User: The target is a bacterial RNA-binding S4 domain-containing protein, possibly just one domain of it, and the binder is a nanobody.

Target sequence: MVETSGPAIRLDKWLWHARFVKTRGLGADYAERGRVRLNGQPALKAHQNIRIGDVLTLGFGPKPRVVRVLGLGERRGPAPEAQMLYEDITPAG

Starting nanobody: QVQLQESGGGLVQPGGSLRLSCAASGTSYVLAALGWYRQAPGKERELVASIKISGTTNYAESVEGRFTISRDNVKNTLYLQMNSLKPEDTAMYYCRDLSYGSWGQGTQVTVSS

A model of the two together, with the target as the first chain:
């Protein structure tokens, strides 16, 4: 295991900043219930750190989404701002 | 720490054009998400245009078709080409690194006859 250096944000906070969840508590709940994968592995802790370049698999709706983290965010901003925190890389089909 | 410096603002007549530049320094990494914000007097700062490292762009409805955001990753520079300017575009324009949240100091754009 190589410890990652550089700025990081808690997974639950990021999900809220990026508008994938309406509350930070719901983000924590989804992570702890195994609804989130980080770089292919289950993220079992709401306080799991994520960094720019990480890939998240989000099992929140009828189909999973795969996103690459582009920004950490300083707030839960309007949707156009929040959408800049990630790139949707969900495979077609 | 990323430092952002805007330039290219000024006074222009309605229908005119300006090109804003934002030079990024103080980092060895490529900025993954960049944007232009503006703040008119008495209003909140709003996202005008943004661009991801992938090349994906997004525009506020009020500027779509008139403004074009672009980036030069070799020069680490962000641009905003503003055409068909209207008085409502008058604002302080800010460059922002959306990845880490850094702001530039702003450049004034004034559209008036």
């Amino acid at each position: 295991m190589v410890e990652t250096s550089g700025p990081a944000i808690r997974l639950d906070k990021w999900l809220w900043h990026a508008r994938f969840v309406k509350t930070r508590g719901l983000g924590a709940d989804y992570a702890e219930r195994g609804r989130v994968r980080l770089n292919g592995q289950p993220a079992l802790k709401a306080h799991q750190n994520i960094r720019i370049g990480d890939v998240l698999t989000l099992g929140f709706g009828p189909k999973p989404r795969v996103v690459r983290v582009l920004g950490l965010g300083e707030r839960r901003g309007p949707a156009p701002e929040a959408q800049m925190l990630y790139e949707d890389i969900t495979p077609a089909g | 720490q990323v430092q952002l410096q805007e330039s290219g603002g000024g006074l222009v007549q309605p229908g005119g054009s300006l090109r804003l530049s934002c030079a990024a320094s103080g980092t060895s990494y490529v900025l993954a998400a960049l944007g232009w914000y503006r703040q008119a007097p008495g209003k909140e700062r709003e996202l005008v245009a943004s661009i991801k490292i992938s090349g994906t762009t997004n525009y506020a409805e009020s500027v779509e078709g008139r403004f074009t955001i672009s980036r030069d990753n070799v020069k680490n520079t962000l641009y905003l080409q503003m055409n068909s300017l209207k008085p409502e575009d008058t604002a302080m324009y800010y460059c922002r690194d959306l990845s880490y949240g850094s702001w530039g100091q702003g450049t004034q754009v004034t559209v008036s006859s």

Where does the nanobody sit?

Model: It covers the target's loop from L70 to E74, the helix from P80 to L85 and the strand residues Y86 and E87, with P7 and I52 alongside. Numbering is sequential along each chain, not an antibody scheme. The structures and binding effects here, however plausible, are computed rather than measured. Each mutant is compared with the template, meaning the best design so far.

User: Binder G101, in CDR3, only grazes target E74. What verdict would you give G101H?

Model: Unfavourable; predicted binding goes down. The histidine lies against target L72, G73 and E74 and hydrogen-bonds to the G73 backbone, but binder Y100 loses target L72. The new ring may gain its contacts at its neighbour's expense.

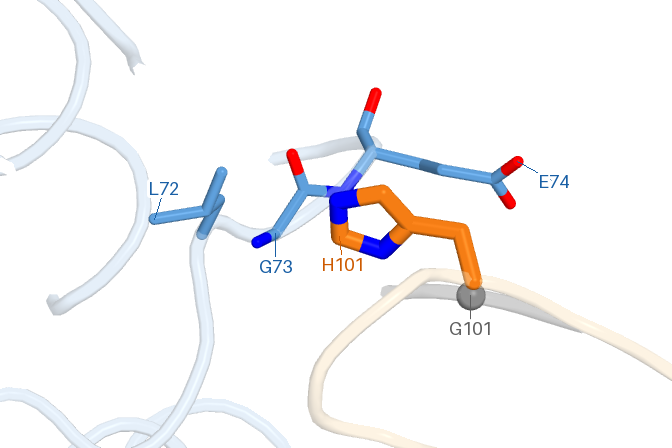
G101H beside target L72, G73 and E74, with the old side chain gray, the new one orange and target residues blue. The close-ups each come from a single predicted structure, whose polar contacts are dashed; the discussion ignores those that don't recur across predictions.

User: Binder S50, in CDR2, rests against target M84. Before I order S50I, does it hurt binding?

Model: Yes, predicted binding suffers badly, and no reliable binding arrangement emerges. A branched isoleucine probably needs more room than the target's helix leaves here.

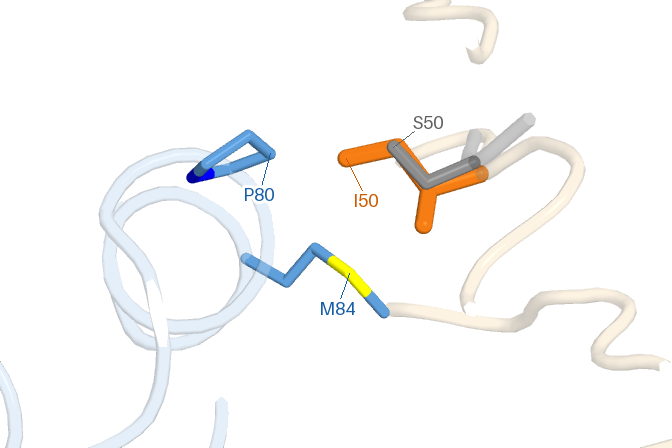
S50I with target P80 and M84.

User: Binder L34, in CDR1, just brushes target M84. Should I expect L34F to boost binding?

Model: No, expect a steep decline. The phenylalanine finds no stable target contact, and binder Y100 loses target L72. The ring may disturb the nanobody's own packing, though the contacts hardly explain so large a drop.

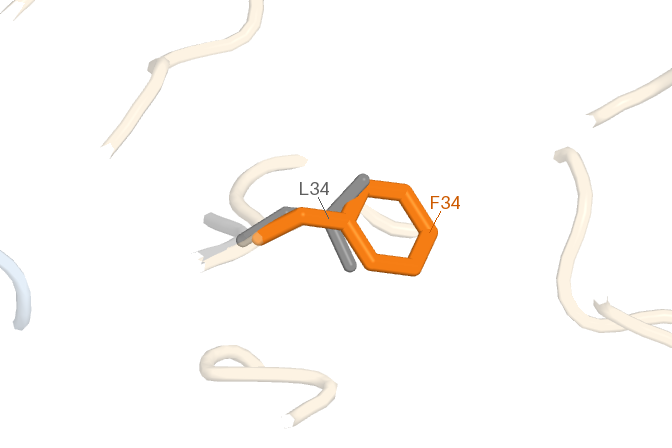
L34F, with no target residue near enough to draw.

User: Back to binder S50, against target M84. True or false: S50A would raise predicted affinity.

Model: True, predicted affinity goes up, and S50A enters the template. Alanine keeps the M84 contact, while binder N58 gains a hydrogen bond to the backbone of target P80. A methyl group likely suits the greasy methionine better than a hydroxyl does, without isoleucine's bulk.

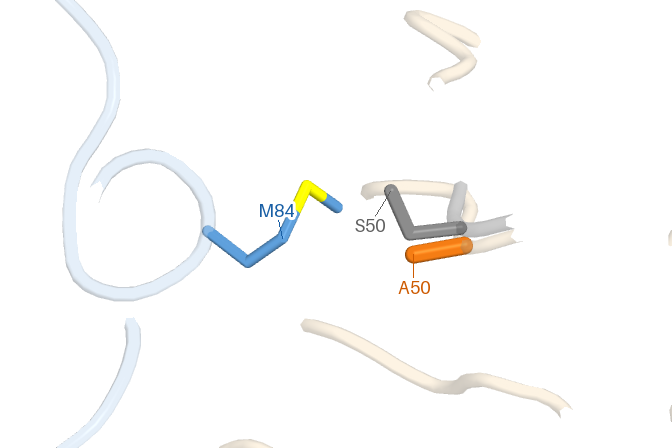
S50A with target M84.

User: Binder G101 still only skims target E74. What happens with G101Y?

Model: Binding probably deteriorates in the model. Tyrosine hydrogen-bonds to the backbone of target L72 and G73 and leans on G73 and E74. However, binder Y37 loses its hydrogen bond and R96 its salt bridge to target E81, and binder L47 leaves target P80. As with histidine, making room for a ring seems to cost existing contacts.

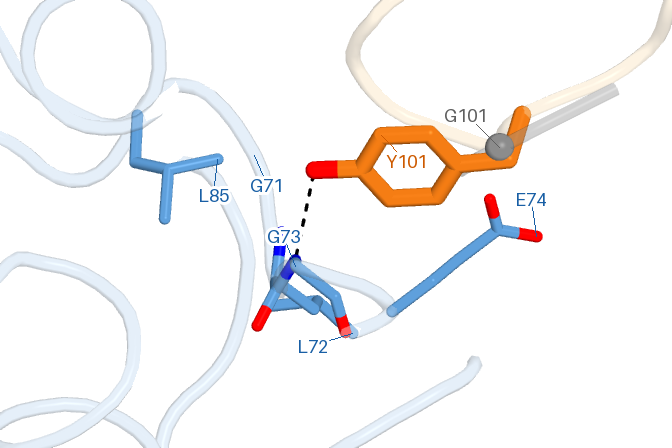
G101Y with target G71, L72, G73, E74 and L85.

User: Binder K52, in CDR2, lies against target L70 and M84 and hydrogen-bonds to the Q83 and Y86 backbone. In CDR3, S99 hydrogen-bonds to the backbone of target L70 and L72, Y100 covers target P7, I52 and L72, and G101 grazes target E74. If we make K52F/S99P/Y100F/G101L, do we lose affinity?

Model: Yes, predicted affinity falls sharply, with no trustworthy placement on the target. Phenylalanine cannot supply lysine's hydrogen bonds, and proline lacks both serine's hydroxyl and its backbone NH. Either could matter, but no single substitution can be blamed.

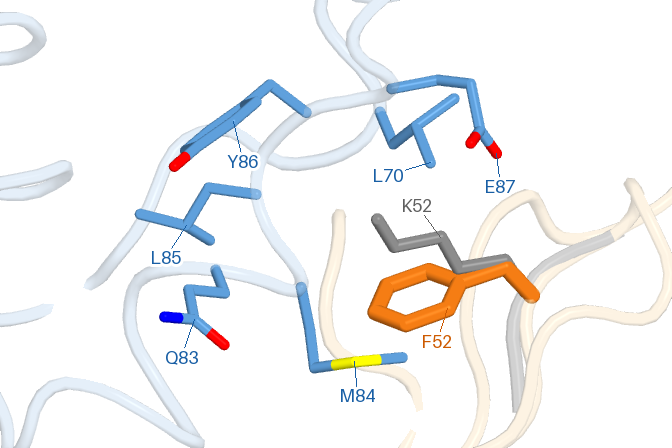
K52F, overlaid on the template's pose, with target L70 and Q83 through E87.

User: Binder L98, in CDR3, sits against target M84. What is your verdict on L98P?

Model: Strongly unfavourable; predicted binding drops a long way. Proline meets target L70 instead, and binder E44 gains a salt bridge to target R75. Binder Y37 and R96 lose their bonds to target E81, and binder S54 loses its hydrogen bond to target E87. Proline may reshape CDR3 and shift the whole nanobody.

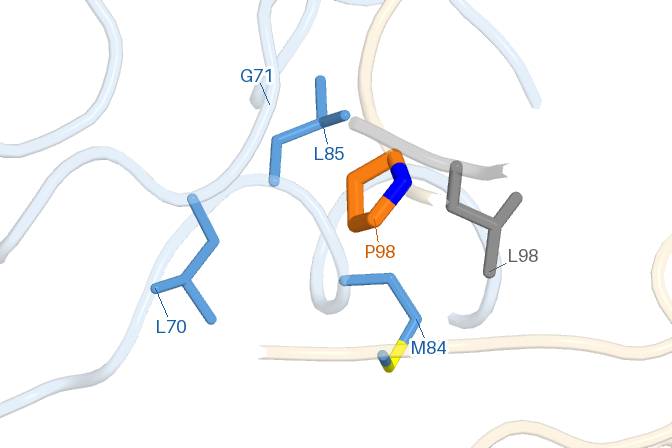
L98P with target L70, G71, M84 and L85.

User: Binder A50 touches target M84, K52 spans target L70, Q83, M84 and Y86, S99 holds the target's loop backbone, and Y100 covers target P7, I52 and L72. Before A50L/K52R/S99K/Y100H goes on the order sheet, does it hurt?

Model: Yes, predicted binding suffers severely, and the complex cannot be modelled with confidence. Leucine may crowd position 50 as isoleucine seemed to, but the other substitutions could contribute too.

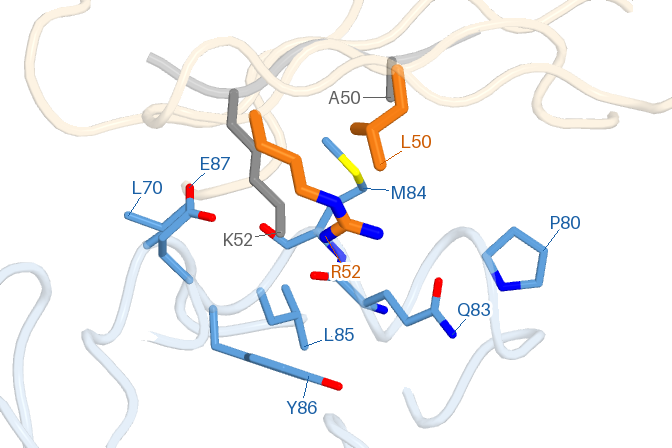
K52R and A50L, overlaid on the template's pose, with target L70, P80 and Q83 through E87.

User: Given that binder L98 contacts target M84, should I expect a boost from L98W?

Model: No, expect a decline. Tryptophan reaches target E81, M84 and L85 and hydrogen-bonds to the E81 backbone. Meanwhile binder S99 loses its backbone bond to target L72, and binder Y100 loses target I52. The large ring probably levers the neighbouring CDR3 residues out of place.

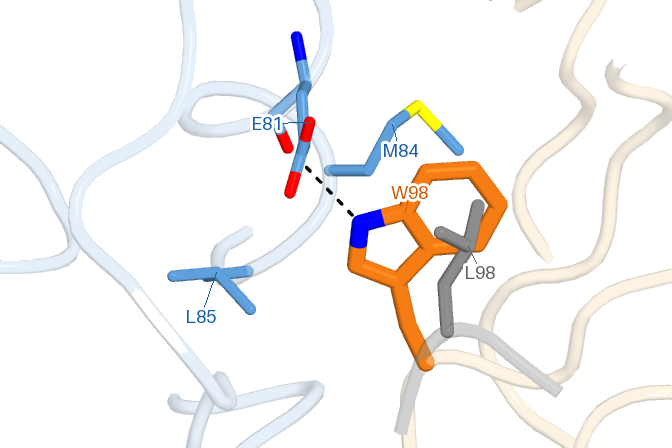
L98W with target E81, M84 and L85.

User: Binder K52 bonds to the backbone of target Q83 and Y86, S54 to target E87, N58 to the target P80 backbone, and S99 to the target L70 and L72 backbone. True or false: K52S/S54I/N58T/S99T would boost predicted affinity.

Model: False; predicted affinity plunges, and no dependable pose is found. Serine lacks lysine's reach and isoleucine lacks a hydroxyl, so lost hydrogen bonds are a plausible cause, though the individual effects cannot be separated.

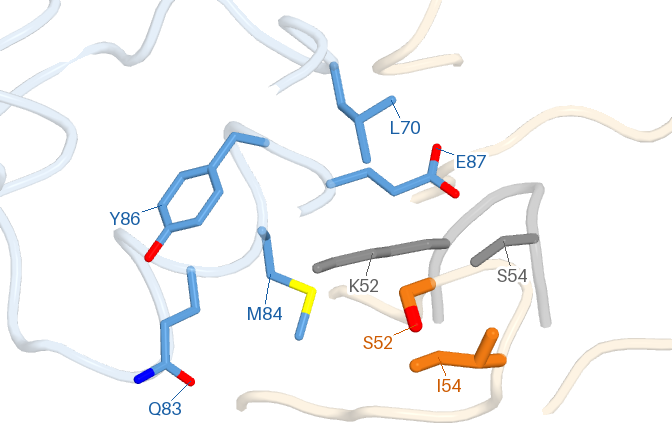
K52S and S54I with target L70, Q83, M84, Y86 and E87.

User: Binder A32, in CDR1, rests on target L70. What happens when the binder carries A32P?

Model: Binding probably improves in the model, so A32P joins S50A in the template. Proline keeps the same L70 contact, so the contacts alone do not explain the gain. Its ring may steady CDR1 while offering the leucine more nonpolar surface.

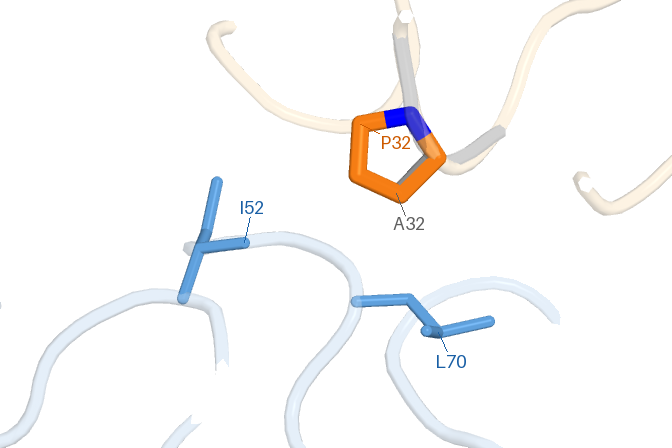
A32P with target I52 and L70.

User: Binder S99 hydrogen-bonds to the target L70 backbone and pairs backbone to backbone with target L72. If we make S99I, do we lose affinity?

Model: Yes, predicted affinity falls heavily, leaving no credible docked structure. Isoleucine removes the hydroxyl and adds branched bulk where the two backbones approach closely, which likely prevents their pairing.

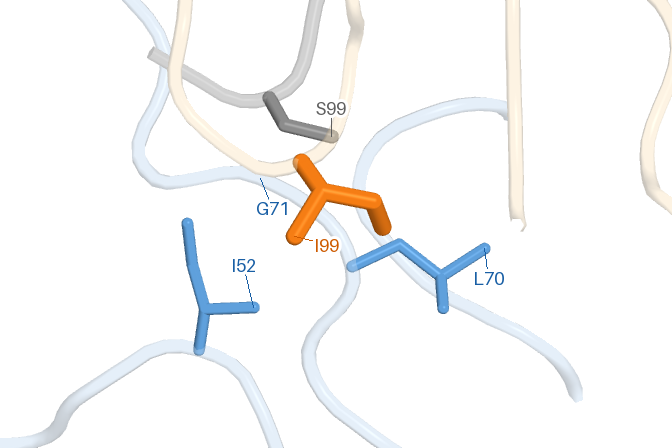
S99I with target I52, L70 and G71.

User: In this template, binder Y100 lies against target P7 and I52. What verdict would you give Y100D?

Model: Very unfavourable; predicted binding goes far down. Aspartate leaves both residues and only brushes target E74. A short, charged side chain seems poorly matched to that nonpolar patch, and E74 carries the same charge.

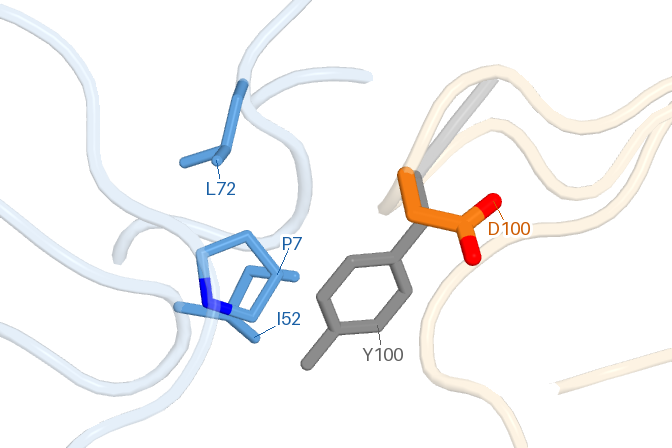
Y100D with target P7, I52 and L72.

User: Take the same binder Y100, on target P7 and I52. Before I order Y100T, does it hurt?

Model: Yes, predicted binding suffers greatly. Threonine also loses the patch and makes only glancing contact with target E74. Since it is uncharged, the shared problem is probably the loss of the ring's reach and surface.

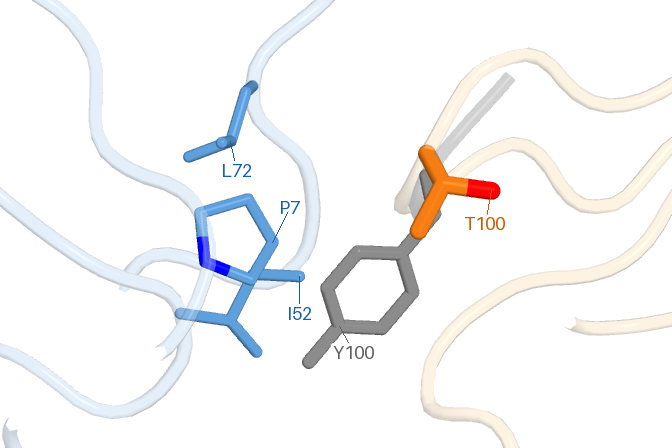
Y100T with target P7, I52 and L72.

User: Binder P32 touches target L70, L98 touches target M84, S99 bonds to the target's loop, and Y100 covers target P7 and I52. Should I expect P32L/L98N/S99F/Y100F to boost binding?

Model: No, expect a large decline, with the binder's position left uncertain. Bulk at 99 would fit the S99I result, and asparagine is a polar partner for methionine, but this mutant isolates neither effect.

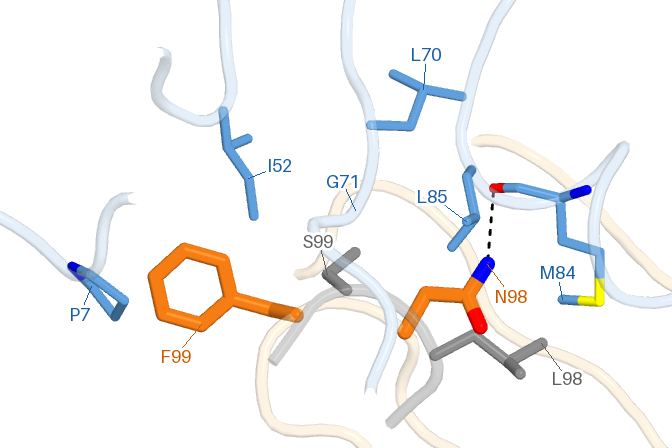
S99F and L98N with target P7, I52, L70, G71, M84 and L85.

User: Binder S28 and L31, in CDR1, have no lasting target contact. In CDR2, T56 grazes target E87, while N58 touches target P80 and hydrogen-bonds to its backbone. True or false: S28G/L31I/T56S/N58Y would raise predicted affinity.

Model: True, predicted affinity rises, and all four pass into the template. Binder G28 and I31 still lack steady contacts, and S56 still grazes target E87. Binder Y58 gives up the hydrogen bond but lies against target P80, and binder Y100 regains target L72. Aromatic rings often sit well on proline, though no one substitution can take the credit.

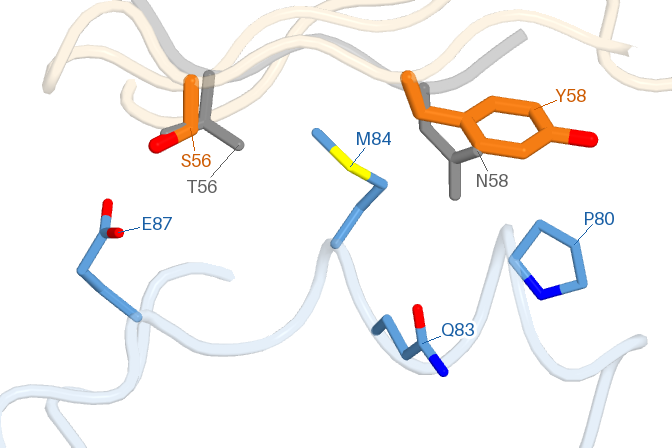
N58Y and T56S with target P80, Q83, M84 and E87.

User: Now binder P32 touches target L70, L34 has no steady partner, S56 grazes target E87, and Y58 rests on target P80. What happens with P32L/L34M/S56K/Y58N?

Model: Binding probably deteriorates in the model. Binder L32 reaches target I52 as well as L70, and K56 forms a salt bridge with target E87. Binder N58 bonds to the target P80 backbone and touches M84, while binder M34 finds no steady partner. Binder Y100 loses target L72. That loss, or giving up the proline or tyrosine, may outweigh the gains, but the cause is unresolved.

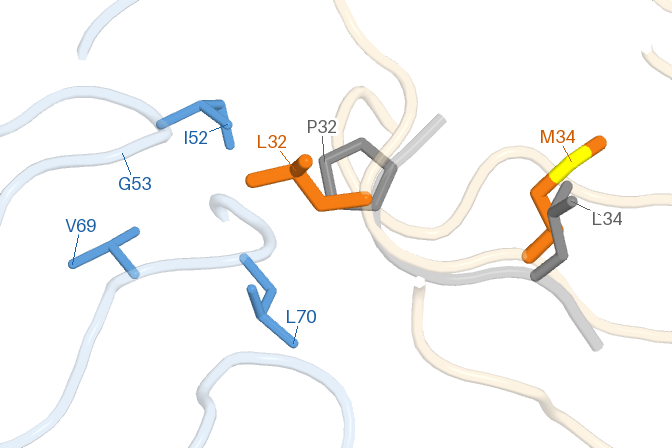
P32L and L34M with target I52, G53, V69 and L70.

User: Which design comes out best overall?

Model: The one carrying S28G/L31I/A32P/S50A/T56S/N58Y. It is predicted to bind far better than the starting nanobody, with a confidently modelled interface.

Final sequence: QVQLQESGGGLVQPGGSLRLSCAASGTGYVIPALGWYRQAPGKERELVAAIKISGSTYYAESVEGRFTISRDNVKNTLYLQMNSLKPEDTAMYYCRDLSYGSWGQGTQVTVSS

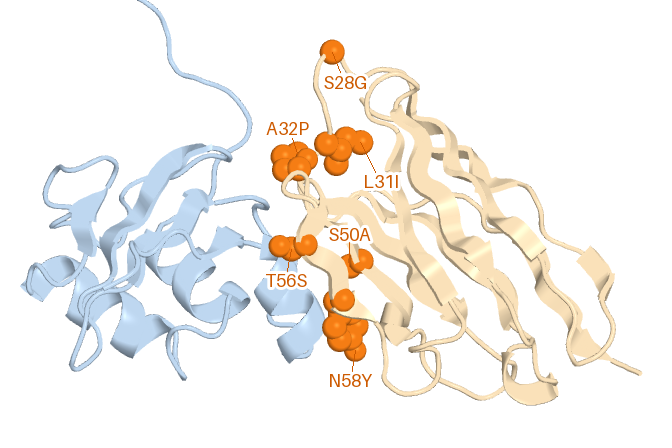
The whole final complex, with the target pale blue, the binder pale orange and side chains that differ from the start as orange spheres.

User: So what does this target want from a binder?

Model: The predictions favour a close, largely nonpolar fit around target M84, made by binder A33, A50, L98 and the stem of K52. They prefer alanine at 50 and leucine at 98. Target L70 suits proline at binder 32, and target P80 is met by binder L47 and Y58, although that tyrosine is supported only as part of a group.

In CDR3, they favour a small serine at 99 bonding to the target's loop backbone, tyrosine at 100 covering target P7, I52 and L72, and glycine at 101. The best design also keeps its polar anchors, none of them substituted alone: binder R96 with target E74 and E81, Y37 with target E81, S54 with target E87, and K52 with the target Q83 and Y86 backbone.

The predictions argue against bulk at binder 50 and 99, phenylalanine at 34, proline or tryptophan at 98, short polar residues at 100 and rings at 101. Above all, they disfavour new contacts that come at the cost of the hold on target L72 or E81.